# Mutations in a minibinder against an IrrE N-terminal-like domain-containing protein

The surface of interest is a patch of β-strands and a connecting loop on an IrrE N-terminal-like domain-containing protein from Bacillaceae. The binder is a 74-residue miniprotein. All structures are computer-generated, and binding effects are predicted from them rather than measured.

Target sequence: MALNNYATTALEDWVSNWYIRNYIDSPMDLKIEKIAQTYRIFIHQKEVPARFDIVGRYKAIVLDKRCSQEEQREQFFHELCHILRHTGHQTMMPESFRELQEWDANHFTLYAALPYHMIKQYDFENPGIISTLAQDFEVTEDLCRDRLNKINRKTTNMQSSYLLR

Starting binder: QKELTEQDEKDIEQIGELLFGLTPKRAKIMVKALKEAFKNGDKEVVVDFNDEDGKLKFYMDKKQVQNLRDVFLN

A model of the two together, with the target as the first chain:
């Protein structure tokens, strides 16, 4: 691993620890249906923009059926963040606070779809690293690039600059 | 939890409209069918709608019915 100077965030660590406690150790273990079942969240696929809905005790994530499987998987983690971390405050919040929630959901998506305890085992010097991560984790290459770009920016050395191509 | 409250029934009607795409009339019928399934221990729900909006076969599989039972009755 070439990312010896990377310091994880608290949210990254929380996600990885949660996965480890639930025996989610490899990409093949990372099943969104199992995660949804754990939190009693019901997945619906519809030809509408992704969202979450809470009706009383019923929690749902709506995935946009018009998008690829990879995009729907990213949508799941994005909406999951809102259900897990944001639902007590959304209806009474100013717009600037909702923007922070979207920022949080975007970062949660990176960490939950590409968890550090799994991706740290990859060779980030490999020229094919983006396609390998996207294939193994079943996400878009854009998400993988974003994940690695953010890791590289937090690293004090430029050891991984060629991964940003 | 022994039976659905009036609020639970209204919530399930809203679920029918919002997440299952049912008209308000069809959602009320779906709630009645679901209540009967809970009472009888049925694992699935099938409703054949034939109304002014046309024909529709509505189906909830075993997982969907059990999930709703767990949310509202357990």
């Amino acid at each position: 691993m070439a990312l010896n100077n990377y310091a994880t965030t608290a949210l990254e660590d929380w996600v990885s620890n949660w996965y480890i406690r639930n025996y989610i150790d490899s990409p093949m273990d990372l099943k969104i249906e199992k995660i949804a079942q754990t939190y009693r969240i019901f997945i619906h696929q519809k030809e509408v923009p992704a969202r979450f809905d809470i009706v009383g005790r019923y929690k749902a994530i709506v995935l946009d059926k018009r998008c690829s499987q990879e995009e729907q998987r990213e949508q799941f983690f994005h909406e999951l963040c809102h259900i897990l971390r944001h639902t007590g405050h959304q209806t009474m919040m100013p717009e600037s606070f909702r923007e922070l929630q979207e920022w949080d959901a975007n970062h949660f998506t990176l960490y939950a779809a590409l968890p550090y305890h799994m991706i740290k085992q990859y060779d980030f010097e490999n020229p094919g690293i983006i396609s390998t991560l996207a294939q193994d984790f079943e996400v878009t290459e854009d998400l993988c690039r974003d994940r690695l770009n953010k890791i590289n920016r937090k690293t004090t050395n430029m050891q991984s600059s060629y991964l940003l191509r | 939890q022994k039976e659905l409250t009036e609020q639970d029934e209204k919530d399930i009607e809203q679920i029918g409209e919002l997440l299952f795409g049912l008209t308000p009339k069809r959602a009320k019928i779906m709630v009645k069918a679901l209540k009967e399934a809970f009472k009888n221990g049925d694992k699935e729900v099938v409703v054949d709608f034939n109304d002014e909006d046309g024909k529709l076969k509505f189906y909830m599989d075993k997982k969907q019915v059990q999930n709703l039972r767990d949310v509202f009755l357990n």

Each design mutates the best binder so far, called the parent sequence, and is compared with it. Mutations always refer to the binder.

## The binder's first and third helices

The first design carries Asp11→Trp/Ile15→Phe/Leu18→Phe/Val71→Ile. The original residues have no assignable contacts, since the starting binder cannot be placed reliably on the target. This set underperforms the parent sequence in predicted binding and is dropped. Enlarging these side chains leaves the placement unresolved, so contacts offer no explanation.

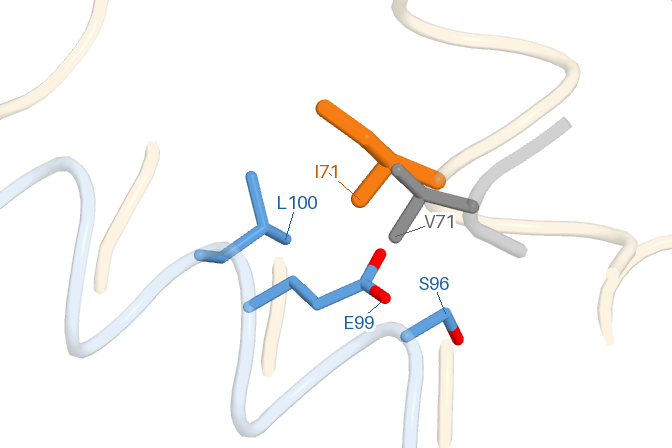
Val71→Ile near target Ser96, Glu99 and Leu100, with the old binder laid onto the new pose (old side chain gray, new one orange, target residues blue). Here and below, any dashes link polar atoms that lie close in one sampled model; the discussion ignores those that don't recur across predictions.

Gln14→Arg alters another helix 1 residue with no defined contact. When it enters the binder, predicted affinity rises, and the mutation is kept. Arg14 rests against target Val55. Arginine's long aliphatic stem may cover the valine while its charged tip stays in water.

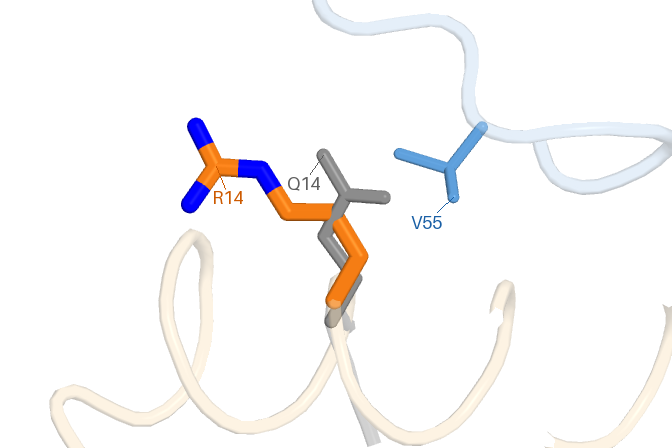
Gln14→Arg beside target Val55.

Leu68→Ile changes a helix 3 residue that packs against target Tyr58. With it, the modelled binder appears to bind more tightly, and Ile68 is retained. The isoleucine only grazes Tyr58, so extra contact at this position is not the cause. Its β-branched shape may let neighbouring residues seat better.

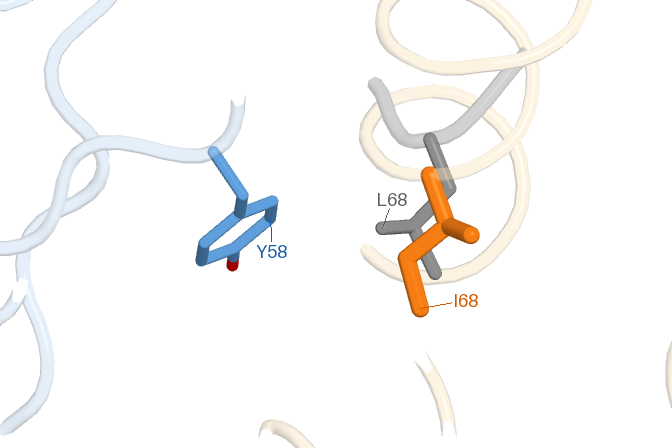
Leu68→Ile beside target Tyr58.

In Asp8→Asn/Asp11→Glu/Asn67→Asp/Phe72→His, the original residues all meet the target. Asp8 forms a salt bridge with its Arg57, Asp11 lies on its Val55 and Asn67 on its Phe42, while Phe72 packs against its Tyr58 and makes a backbone hydrogen bond to Arg57. The set is a large predicted loss for binding and is discarded. No dependable binding mode remains. Neutralizing the salt bridge or putting charge against an aromatic ring could each contribute.

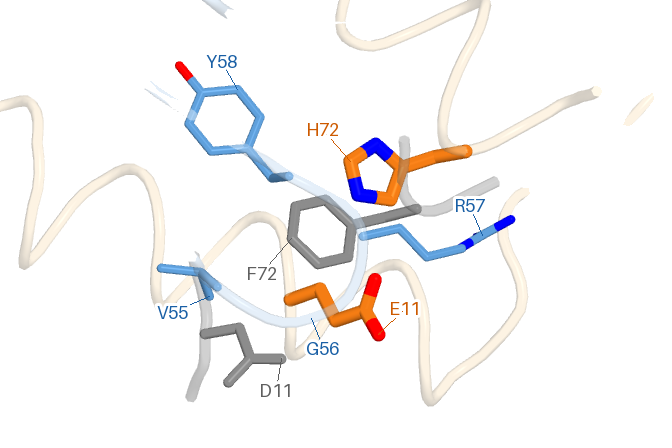
Phe72→His/Asp11→Glu near target Val55, Gly56, Arg57 and Tyr58.

## Position 19 and the binder's periphery

Of the residues changed by Leu19→Ile/Val47→Leu/Asp61→Pro/Gln64→Asp, only Leu19 steadily touches the target, at His44, Tyr58 and Ala60. The variant is computed to engage the target far more strongly than the parent sequence, which it replaces. Ile19 packs on target His44 and Asp53 and makes a backbone hydrogen bond to Lys46. Binder Asp64 brushes target His44, while Leu47 and Pro61 stay clear. Proline may stiffen its loop, but no mutation can be credited individually.

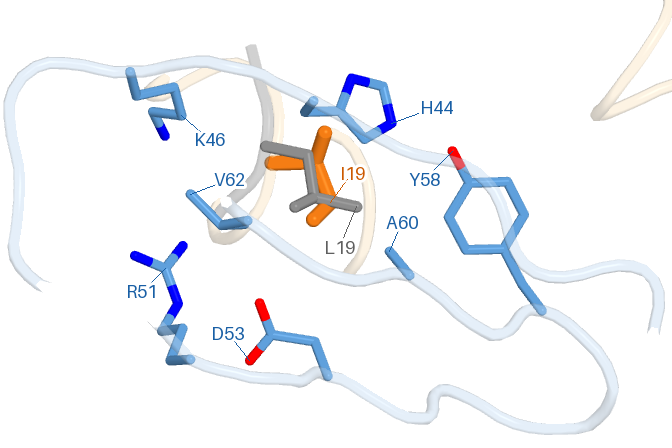
Leu19→Ile among target His44, Lys46, Asp53, Tyr58 and Ala60.

Gln1→Lys/Gly16→Ala/Met30→Leu/Lys43→Asp involves residues with no lasting target contact. With these mutations, predicted binding improves, and all are carried forward. The new residues also stay off the target, so the effect is presumably indirect. Alanine, for example, favors a helix more than glycine does.

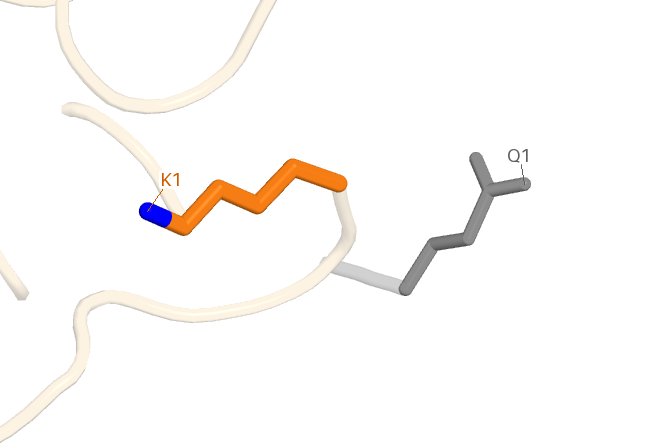
Gln1→Lys, with the old binder laid onto the new pose and no target residue close enough to draw.

The next design is Ile19→Phe/Glu36→Lys/Asn67→Asp/Ile68→Leu. Ile19 meets target His44, Lys46 and Asp53, Asn67 lies on target Phe42, Ile68 grazes target Tyr58, and Glu36 has no steady partner. This set falls far below the parent sequence in predicted binding and is dropped. Phe19 spreads onto target Tyr58, Ala60 and Val62, Leu68 packs on Tyr58, and Asp67 stays on Phe42. However, the backbone hydrogen bonds from binder position 19 to target Lys46 and from binder Leu18 to target Arg51 disappear. The added bulk may displace helix 1.

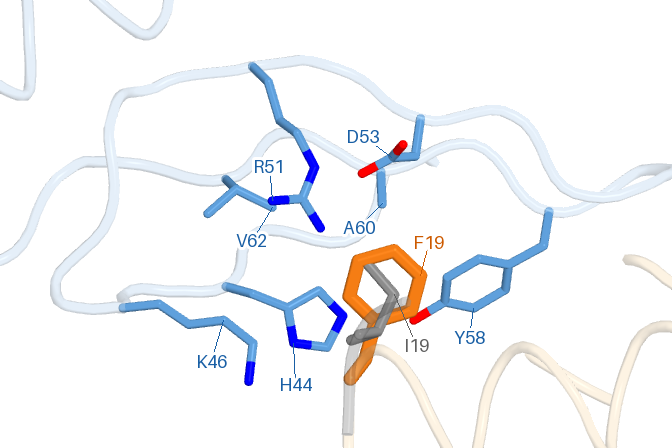
Ile19→Phe among target His44, Asp53, Tyr58, Ala60 and Val62.

## The face against target Phe42, Val55 and Tyr58

Asp11→Asn/Arg14→His/Ile15→Leu/Phe72→Ser replaces the helix 1 residues covering target Val55, of which Ile15 shares target Tyr58 with Phe72. When these mutations are introduced, predicted affinity falls sharply, and they are not kept. Asn11 and His14 still reach Val55, Leu15 shifts from Val55 toward target Phe42, and Ser72 hydrogen-bonds to target Arg57 and Tyr58. Binder Asp8 regains its salt bridge, but Ile19 moves its backbone bond from target Lys46 to His44, and binder Val71 leaves Phe42. The new polar contacts apparently do not repay the disturbed packing.

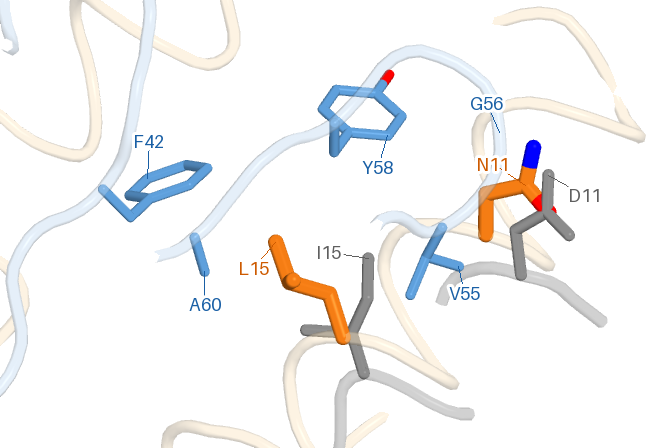
Ile15→Leu/Asp11→Asn near target Phe42, Val55 and Tyr58.

In Asp11→Glu/Arg14→Lys/Asp64→Leu/Asn67→Ser, Asp11 and Arg14 start on target Val55, Asp64 at the edge of target His44, and Asn67 on target Phe42. With this set, the modelled binder appears to bind far less tightly, so the parent sequence stands. Its position becomes uncertain. Preserving the charges at positions 11 and 14 is not enough here, although the helix 3 mutations could equally be responsible.

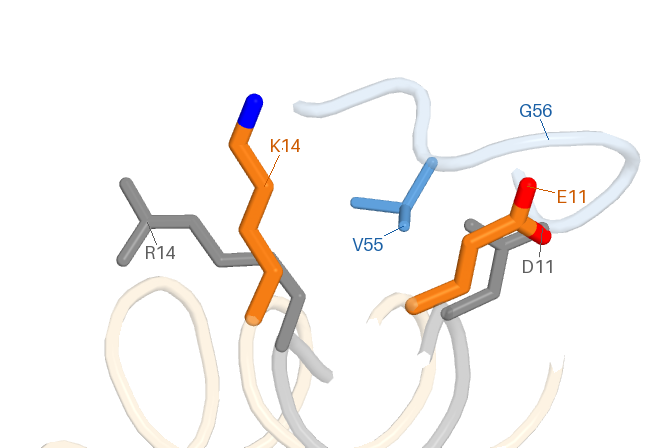
Asp11→Glu/Arg14→Lys beside target Val55 and Gly56.

Ile68→Leu alone reverts the residue that skims target Tyr58. It is a large predicted loss for binding, and isoleucine stays. Leu68 packs on target Phe42 as well as Tyr58, and binder Leu18 gains contact with target Asp53, so contacts alone do not explain the result. Both single mutations at position 68 favor isoleucine, perhaps for its shape. This reversion may also account for much of the earlier loss in the design that combined it with Ile19→Phe.

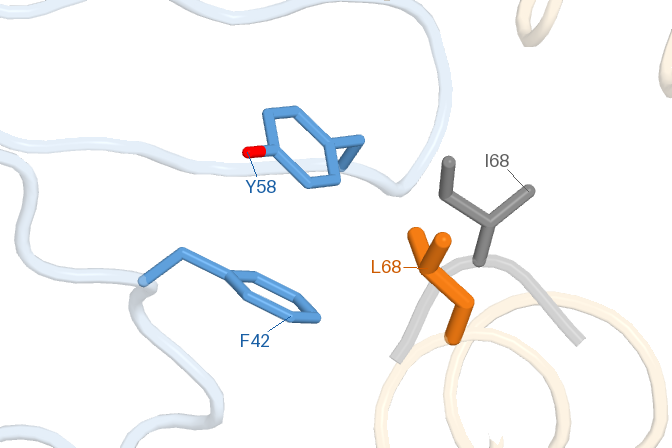
Ile68→Leu beside target Phe42 and Tyr58.

Ile19→Leu reverts the residue that packs on target His44 and Asp53 and bonds to Lys46. The variant is computed to engage the target about as strongly as the parent sequence, which remains in place. Leu19 returns to target His44, Tyr58 and Ala60, without the Lys46 bond. Either aliphatic isomer seems to suit this site, suggesting that the large gain accompanying Leu19→Ile owes much to the other mutations in that design.

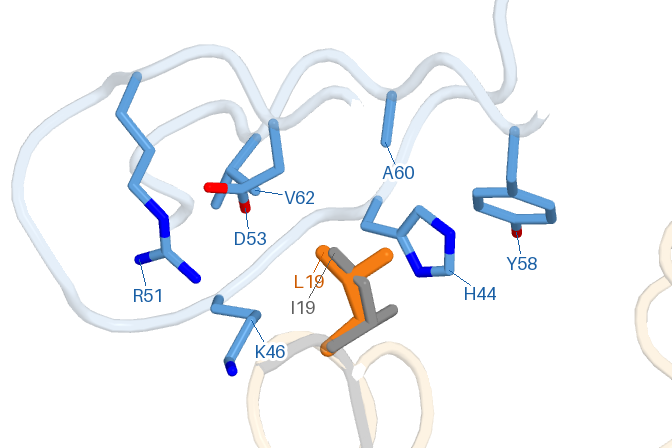
Ile19→Leu among target His44, Lys46, Asp53, Tyr58 and Ala60.

Arg14→Phe/Ile15→Tyr/Ile19→Phe/Asn67→Ile alters residues that together cover target Phe42, His44, Asp53, Val55 and Tyr58. With these mutations, predicted binding weakens greatly, and they are set aside. The binder has no well-defined orientation. Several new rings on helix 1 may be too bulky to lie against the strands.

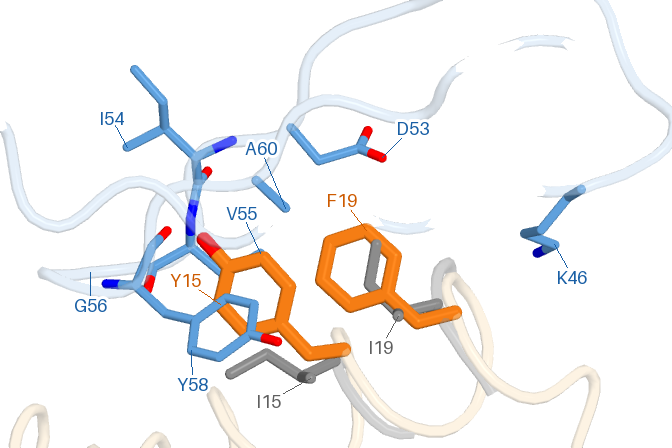
Ile19→Phe/Ile15→Tyr near target Lys46, Asp53, Val55 and Tyr58, with the variant laid onto the earlier design's pose.

Asn67→Trp replaces only the small amide resting on target Phe42. It underperforms the parent sequence by a wide margin in predicted binding and is dropped. The model no longer places the binder reliably. Aromatic rings can stack well, but there may be too little room here for an indole.

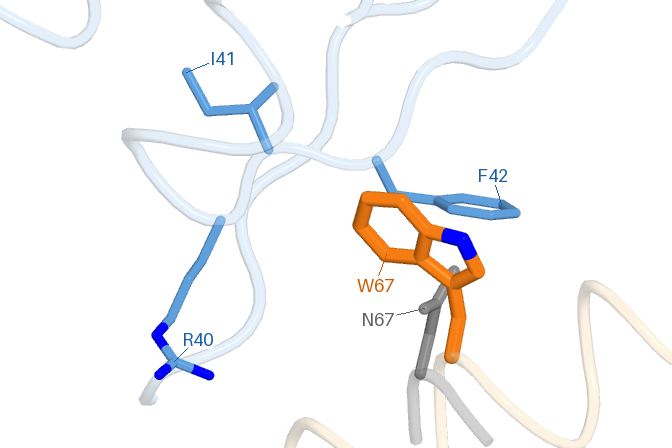
Asn67→Trp near target Arg40, Ile41 and Phe42.

## Helix 1 from target Arg51 to Val55

Leu18→Tyr changes a residue that makes backbone hydrogen bonds to target Lys46 and Arg51. When tyrosine is introduced, predicted affinity falls steeply, and it is not adopted. The Arg51 bond survives, but the Lys46 bond is lost. A side chain can influence such bonds indirectly, and the ring may shift this end of the helix.

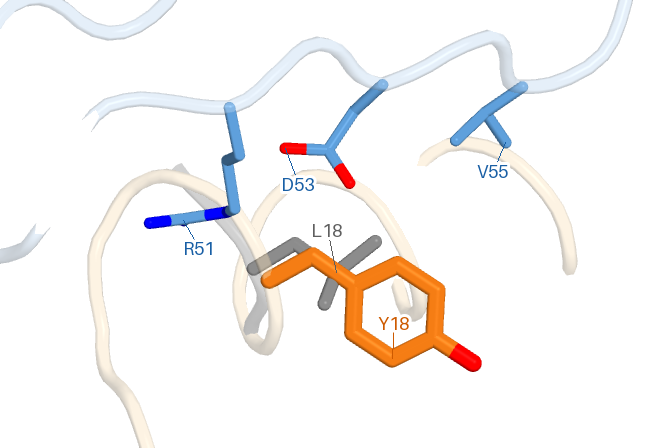
Leu18→Tyr near target Arg51, Asp53 and Val55.

Leu18→Thr puts a smaller, polar residue at the same doubly bonded position. With it, the modelled binder appears to bind much less tightly, and leucine is retained. Again only the bond to target Arg51 persists. Since larger and smaller replacements behave alike, leucine's particular shape and nonpolar character probably help position the backbone.

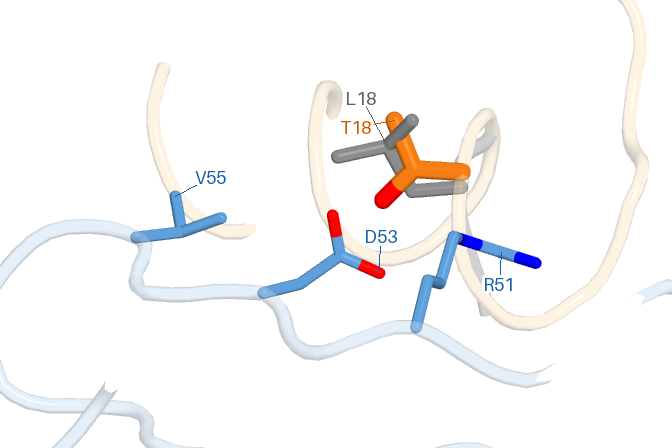
Leu18→Thr near target Arg51, Asp53 and Val55.

In Asp11→Phe/Glu17→Ile/Lys63→Glu/Gln66→Lys, only Asp11 has a steady partner, target Val55. The set is a major predicted loss for binding and is discarded. No trustworthy arrangement emerges. Phenylalanine might crowd the valine, though the altered surface charges could also matter.

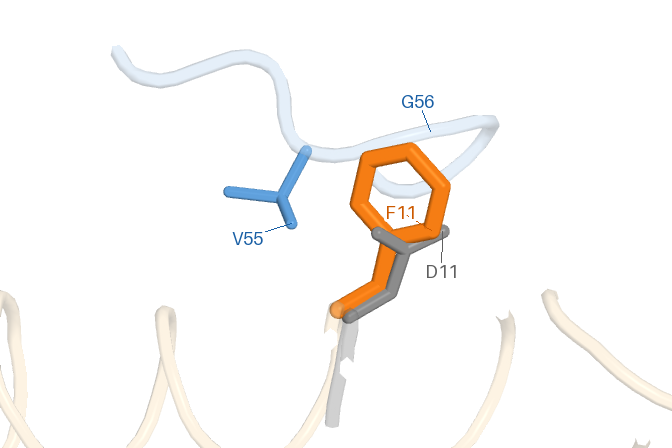
Asp11→Phe beside target Val55 and Gly56, with the variant laid onto the earlier design's pose.

Leu18→Ile/Ile19→Lys/Asn67→Gln/Phe72→Arg changes the helix 1 residues bonded to target Lys46 and Arg51, along with the helix 3 residues on target Phe42 and Tyr58. The variant is computed to engage the target far less strongly than the parent sequence and is not kept. Its placement is again uncertain. Lys19 and Arg72 replace nonpolar packing with positive charge near target Lys46 and Arg57, a plausible but untested cause.

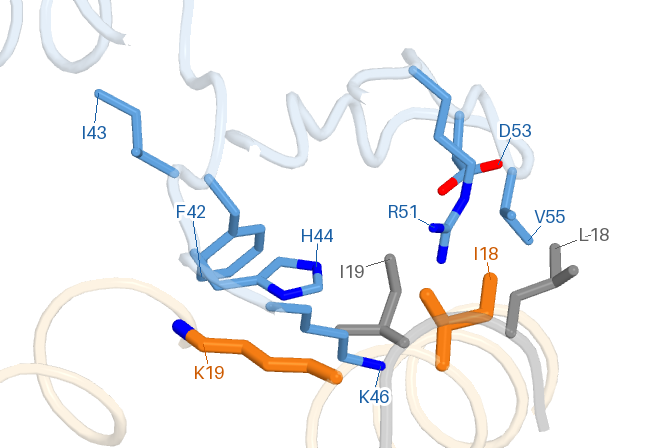
Ile19→Lys/Leu18→Ile near target His44, Lys46, Arg51 and Asp53.

## The whole interface

The best design combines Gln14→Arg, Leu68→Ile, Leu19→Ile/Val47→Leu/Asp61→Pro/Gln64→Asp and Gln1→Lys/Gly16→Ala/Met30→Leu/Lys43→Asp. It is predicted to bind far better than the starting binder, with a confidently modelled interface.

Final binder: KKELTEQDEKDIERIAELIFGLTPKRAKILVKALKEAFKNGDDEVVLDFNDEDGKLKFYMPKKDVQNIRDVFLN

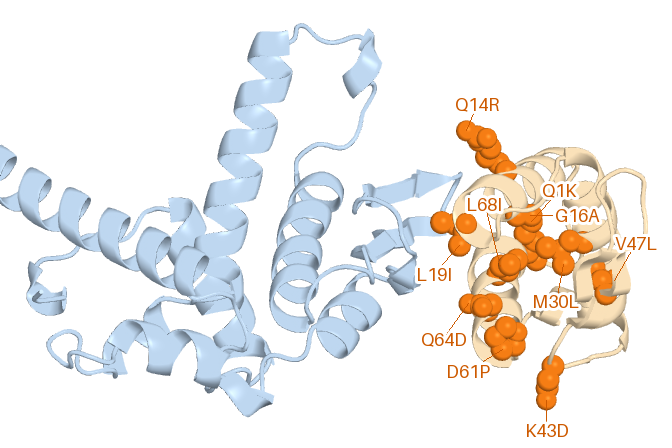
The final complex, with the target pale blue, the binder pale orange and side chains that differ from the start as orange spheres.

The predictions favor two helices fitted closely to the target's strands and loop. On helix 1, Asp11, Arg14 and Ile15 cover target Val55, with Ile15 also reaching Tyr58. Arginine is preferred to glutamine at position 14, whereas positions 11 and 15 are tested only in combinations. Leucine is favored at position 18, where it makes backbone bonds to target Lys46 and Arg51. Position 19 accepts isoleucine or leucine and, with binder Phe20, covers target His44.

On helix 3, the predictions favor compact Asn67 against target Phe42 and isoleucine at position 68, despite its light contact. Binder Val71 spans target Phe42, Arg57 and Tyr58, with a backbone bond to Arg57, and binder Phe72 packs on Tyr58. Neither is tested alone.

The clearest mutations to avoid are Leu18→Tyr, Leu18→Thr, Asn67→Trp and Ile68→Leu. Sets that add aromatic bulk to helix 1 or make position 72 polar also fare poorly. Overall, the predictions favor fit over additional contact, and leave room for gains away from the interface.